Researcher: The target is an Lcl C-terminal domain-containing protein from Arsukibacterium.

Target sequence: MKELIGGRYLVNNDGTVTDIQTNITWQRCSVGQTWTGETCAGEATRFKWYDAIQLSKDGWRLPTVDELDTLVFCGSGHRMPSIRPNGQFVSEANGFCKGDYVRPTINQLYFPNTPENAFWSSTPGPYGSDGGWYVGFGSGVVVYGASYFNYKVRLVRAEQ

Starting minibinder sequence: MEEKFNKKFEKAVKEELKFAFKAAKEKGLGDNEEYLKELFQEKLSVLVAEFFDLSEEEIKKIKKKIARLLIKEFSKNMKGFNKKEYLKYLK

Modelled complex:
Amino acid sequence: MKELIGGRYLVNNDGTVTDIQTNITWQRCSVGQTWTGETCAGEATRFKWYDAIQLSKDGWRLPTVDELDTLVFCGSGHRMPSIRPNGQFVSEANGFCKGDYVRPTINQLYFPNTPENAFWSSTPGPYGSDGGWYVGFGSGVVVYGASYFNYKVRLVRAEQ
Amino acid sequence: MEEKFNKKFEKAVKEELKFAFKAAKEKGLGDNEEYLKELFQEKLSVLVAEFFDLSEEEIKKIKKKIARLLIKEFSKNMKGFNKKEYLKYLK
């Protein structure tokens, strides 16, 4: 019997979880780590953005920034709103956790041993840029990342 | 180490910051000290991670170089950036 903690994720017992709010399945480990049956062992691999967007196998892919943003968890219960890449920008802040929160800013029950740094999204950066958006799990910020740099990856699959 | 901290690296950092600063200003966060602190610390951590295979002493040196670059760029572009609060990263 699968248990819903906070009514959000179903644990699939194969190193993945399914987000019932979005119907998207996530790998519990970052690419480069290994699911042990309990946790994610080893070091996450870093990718250039152009290599990260090519990570497509058996339905697994790099998430959009909107999908990746859903993983941000502020233990304080307080987060500034994030900018949507679809151009829907209101005068609200780039998302980050406020108050007394725990790093990394992800639900570690479902995503154990997640690094506190940048994770690529497939969403291209603003006009005139060369790169993509990323989420920083140190504080949950959604920021542009230049293609020069190497960031980490968590893969997602749509389970329709 | 010195090979990787070069003009290309600095240009890439400035490019990232250009778009981050623009977004912050559009949201009215240019004066938000808490946001600027989080952004600074995030960028410092992420950029230091680009330098692997370094001794503890070399990491300290590169962190200082990166912090100097960030302090300069934040000071030039973000009205709410309190430079004095970040001088500790240069020690």

Modeller: All structures and binding outcomes here are predictions from modelled complexes, not measurements.

Researcher: What happens in the first step, E42K in the binder's second helix?

Modeller: It is predicted to impair binding severely. The glutamate lies against the target's G136 and V141, whereas lysine shifts to S139, and the binder's E16 and E50 lose hydrogen bonds to target Y151 and N150. A positive charge may be unwelcome on a target surface with arginines and lysines of its own.

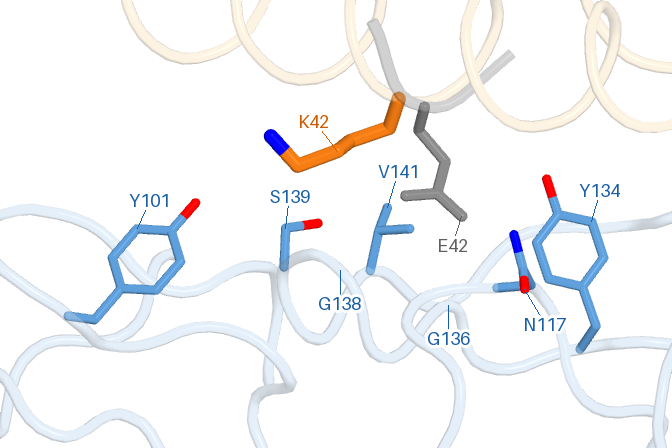
E42K near target Y134, G136, S139 and V141, with the old side chain gray, the new one orange and target residues blue. Here and below, any dashes link polar atoms that lie close in one sampled model; the discussion ignores those that don't recur across predictions.

Researcher: And E16K in the first helix, together with E38I in the second?

Modeller: The pair is computed to be highly unfavorable. In the baseline, binder E16 hydrogen-bonds to the target's Y151 and A146 backbone, while binder E38 forms a salt bridge with target R103. Neither replacement can reproduce that chemistry. The mutant cannot be placed reliably on the target, and the blame cannot be divided between the mutations.

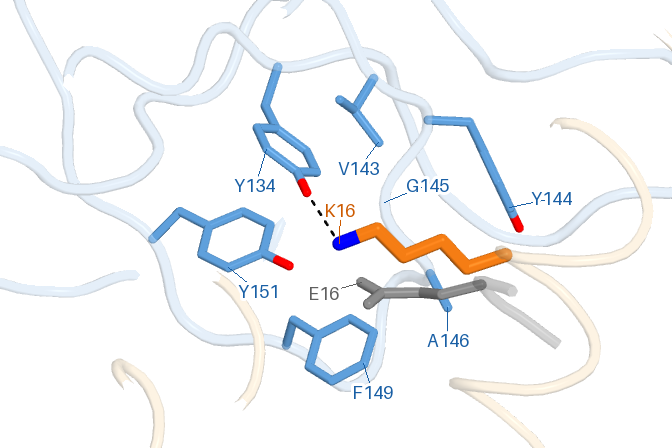
E16K with target Y144, G145, A146, F149 and Y151.

Researcher: What about A23S, in the first helix?

Modeller: This is predicted to improve binding, so it becomes the baseline. Alanine rests against the target's I83, while serine only grazes W133. Elsewhere, binder E42 trades its contact with target G136 for a hydrogen bond to Y134. The benefit may come from that rearrangement, since the serine's own contacts explain little.

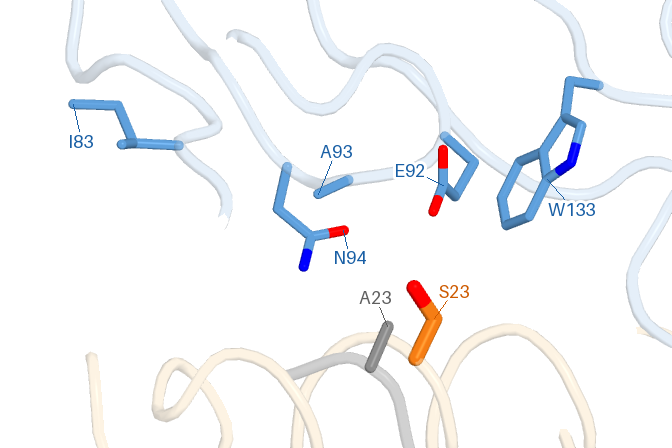
A23S with target I83, N94 and W133.

Researcher: How does E50D fare, at the end of the second helix?

Modeller: It is predicted to be harmful. Glutamate forms a salt bridge with the target's R46, leans on F149 and hydrogen-bonds to the backbone and side chain of N150. Aspartate keeps the charge but is a carbon shorter and hardly reaches them, which suggests that length matters here. Binder E42 also loses its bond to target Y134.

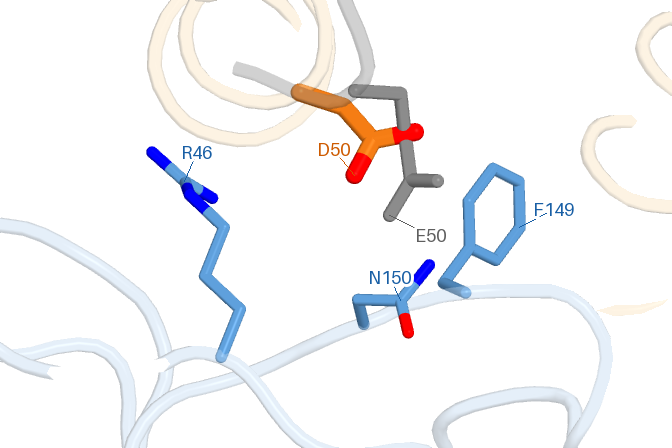
E50D with target R46, F149 and N150.

Researcher: What does A24L do in the first helix?

Modeller: The mutation is computed to be unfavorable. Alanine has no consistent target contact, and leucine merely brushes the target's N94. Meanwhile, binder E42 switches its hydrogen bond from target Y134 to S139, displacing binder E38 as that serine's partner. The added bulk may shift the binder while offering little in return.

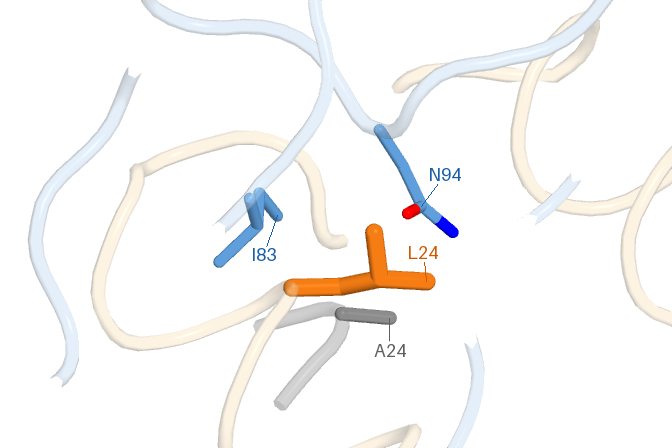
A24L with target I83 and N94.

Researcher: Suppose position 50 becomes aromatic, with E50F?

Modeller: That is predicted to impair binding. The ring settles against the target's Y148 and F149, but cannot replace glutamate's bonds to R46 and N150, and binder E42 again lets go of target Y134. Together with the aspartate result, this suggests the position needs both reach and a polar tip.

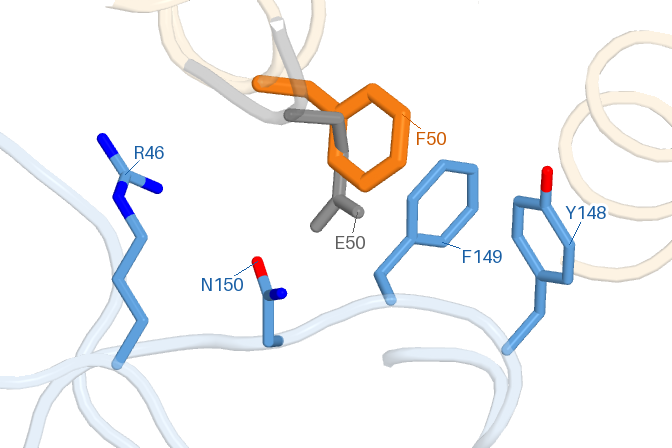
E50F with target R46, Y148, F149 and N150.

Researcher: And next door, A49D?

Modeller: It is predicted to be helpful, and joins S23 in the baseline. Alanine bonds to the target's R46 only through its backbone. Aspartate forms salt bridges with target R46 and K152 and a hydrogen bond with N117. The gain plausibly comes from placing a negative charge beside this positive patch.

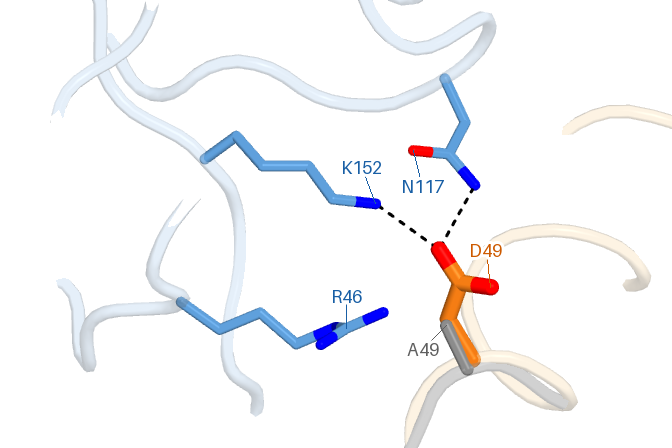
A49D with target R46, N117 and K152.

Researcher: What comes of E16I with L29V, in the loop after the first helix?

Modeller: Together they are predicted to impair binding greatly. Isoleucine still touches the target's Y144 and A146, but gives up the hydrogen bonds to A146 and Y151, and binder A12 and V13 come away from target F149. Valine loses only leucine's faint contact with target A93 and N94. Position 16 is the likelier cause, though this step does not isolate it.

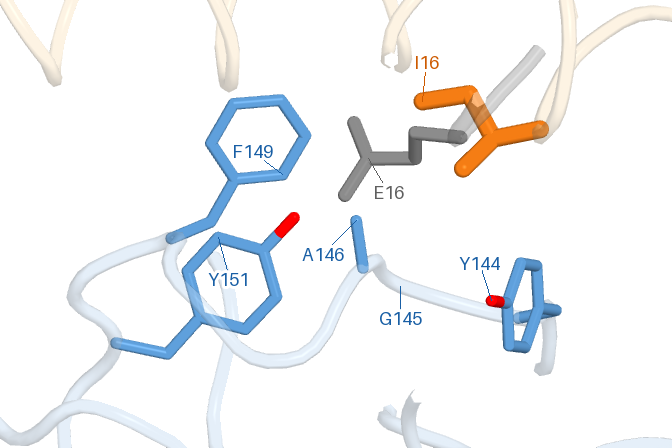
E16I with target Y144, G145, A146, F149 and Y151.

Researcher: Does E38D change anything?

Modeller: It is predicted to be harmless but no better, so the baseline stands. The shorter acid stays against the target's F96 while losing the salt bridge to R103 and the hydrogen bond to S139. Those bonds seem dispensable, perhaps because water competes well for exposed polar groups.

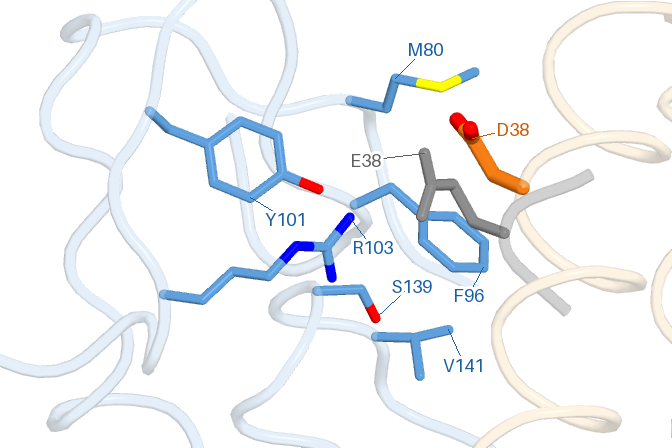
E38D with target F96, R103 and S139.

Researcher: How about A12W and E16Y together, both in the first helix?

Modeller: This combination is computed to be strongly unfavorable. Alanine sits close against the target's Y148 and F149, and glutamate is bonded to A146 and Y151. With the large rings in their place, no dependable bound arrangement emerges. Crowding is plausible, but either mutation could be responsible.

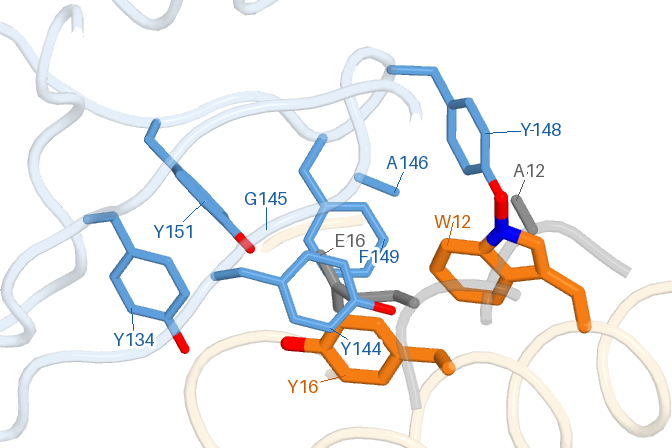
A12W and E16Y with target Y144, A146, Y148, F149 and Y151.

Researcher: What if the acid at 49 is lengthened, with D49E?

Modeller: The change is computed to be neutral, and aspartate stays. Glutamate preserves the links to the target's K152 and N117. It bonds to target R46 through its backbone, while binder E50 picks up a salt bridge to that arginine. Charge appears to count for more than length at 49.

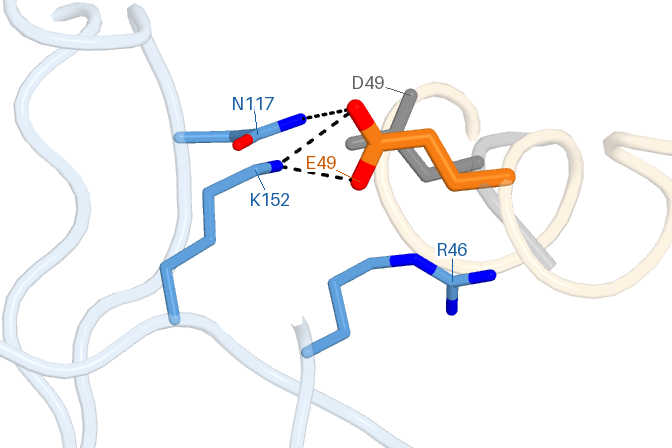
D49E with target R46, N117 and K152.

Researcher: And F19Y, in the first helix?

Modeller: Predicted binding is essentially unchanged, so it is not adopted. Both rings lie against the target's S129 and Y144, with tyrosine touching Y127 in place of P126 and G128. The added hydroxyl finds no hydrogen bond on the target, which may be why it brings nothing.

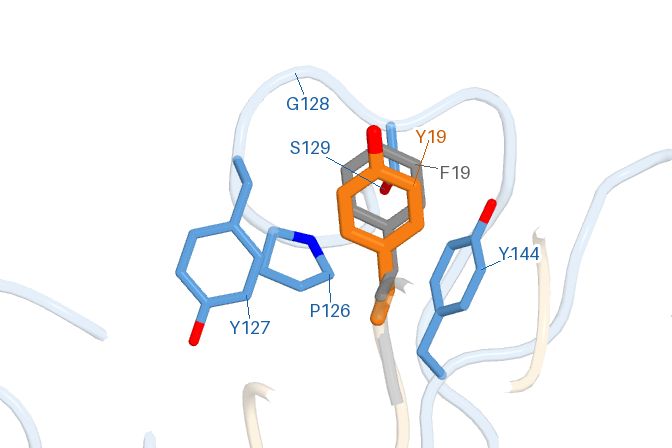
F19Y with target P126, Y127, G128, S129 and Y144.

Researcher: What is the effect of Y35Q, in the second helix?

Modeller: It is predicted to be harmful. Glutamine keeps tyrosine's contact with the target's F96 and adds a hydrogen bond to the A93 backbone. However, binder L39 leaves target V143, and binder E42 turns from target Y134 to S139. The aromatic ring may help seat this helix in a way the new bond cannot.

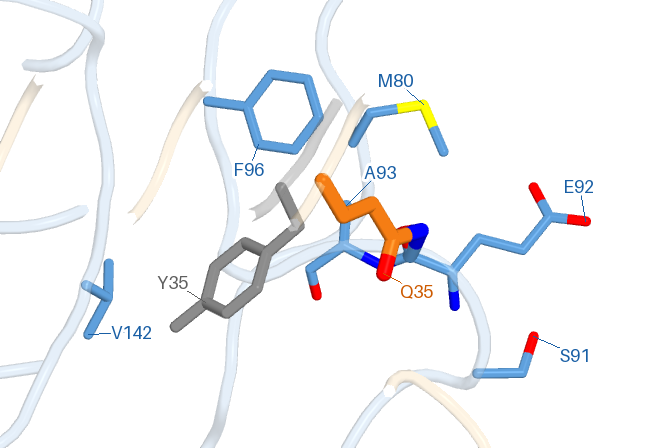
Y35Q with target M80, A93 and F96.

Researcher: And A20E, in the first helix?

Modeller: This is predicted to impair binding. Alanine lightly touches the target's V143 and Y144. Glutamate presses more closely on V143, but brings a charge to a nonpolar side chain without gaining a bonding partner, which is probably costly. Binder E42 and E38 also lose their hydrogen bonds to target Y134 and S139, respectively.

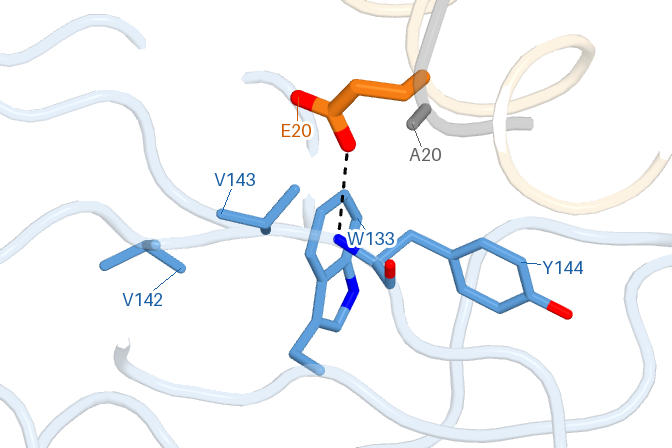
A20E with target W133, V142, V143 and Y144.

Researcher: What about E38A and V46S together, in the second helix?

Modeller: The pair is computed to be favorable, and both enter the baseline. Valine lies against the target's N117, A118 and Y151. Serine keeps the Y151 contact and hydrogen-bonds to the A118 backbone. Alanine gives up glutamate's bonds to target R103 and S139, but binder Q41 now bonds to R103. The serine's new bond is an appealing explanation, yet neither mutation appears alone, so the credit belongs to the pair.

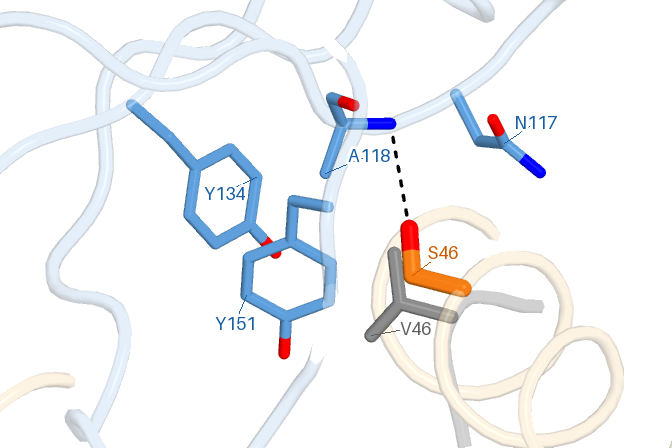
V46S with target N117, A118, Y134 and Y151.

Researcher: How does N32D do, in the loop before the second helix?

Modeller: It is predicted to make no real difference, and the baseline keeps asparagine. Either residue only skims the target's F96, and the new charge forms no salt bridge with target K98.

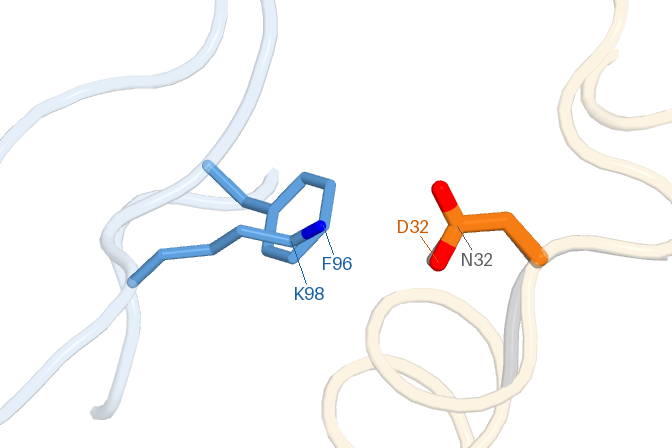
N32D with target F96 and K98.

Researcher: What does F9Y bring to the first helix?

Modeller: It is predicted to be harmless, with no gain, so phenylalanine remains. Both rings rest against the target's F149, and the hydroxyl adds no bond to the target.

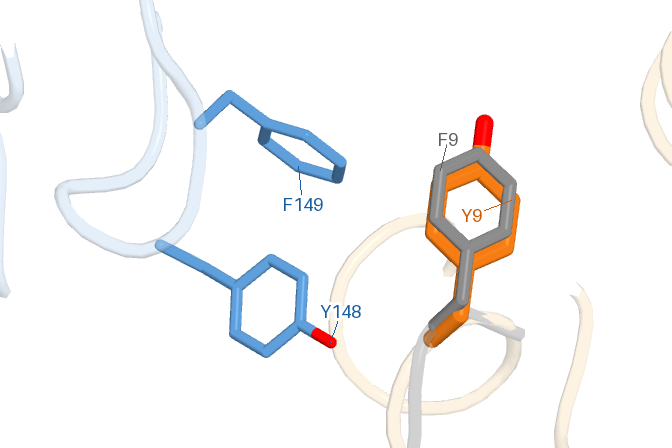
F9Y with target Y148 and F149.

Researcher: And F19L?

Modeller: This is computed to be neutral and is not kept. Leucine covers the same target residues that phenylalanine does in the current baseline: Y127, S129 and Y144. Nonpolar bulk seems sufficient here, with or without a ring.

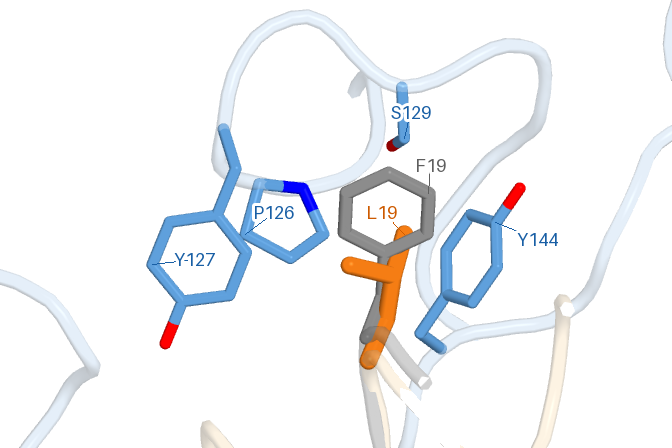
F19L with target P126, Y127, S129 and Y144.

Researcher: Which design comes out best overall?

Modeller: The one carrying A23S, E38A, V46S and A49D. It is predicted to bind far better than the starting design, and its interface is modelled with confidence.

Final sequence: MEEKFNKKFEKAVKEELKFAFKSAKEKGLGDNEEYLKALFQEKLSSLVDEFFDLSEEEIKKIKKKIARLLIKEFSKNMKGFNKKEYLKYLK

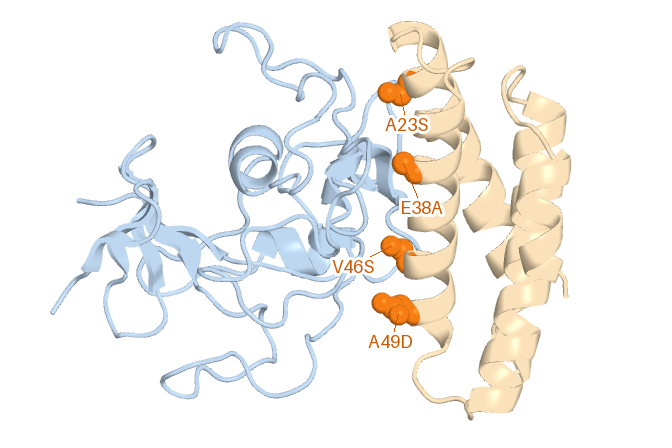
The final complex, with the target pale blue, the binder pale orange and side chains that differ from the start as orange spheres.

Researcher: So what does this target want from a binder?

Modeller: The predictions favor nonpolar contact with its exposed aromatic residues. Binder F9, A12, V13 and L47 gather around target F149, binder Y35 meets target F96, and a ring or leucine at binder position 19 covers target Y144.

They also favor well-placed acids: binder E16 for the target's A146 backbone and Y151, binder E42 for target Y134, and binder E50, at its full length, for target N150. Either acid at binder position 49 suits the target's R46 and K152. Small residues suit binder positions 20 and 24, as do serine at 23 and the pairing of A38 with S46.

The predictions argue against lysine at 42, a shorter or aromatic residue at 50, glutamine at 35, glutamate at 20 and leucine at 24. Replacing E16 looks risky too, although it only ever changes alongside another mutation. A new contact is not enough in itself, as several unfavorable mutations gain one while binder E42 loses its hydrogen bond to target Y134.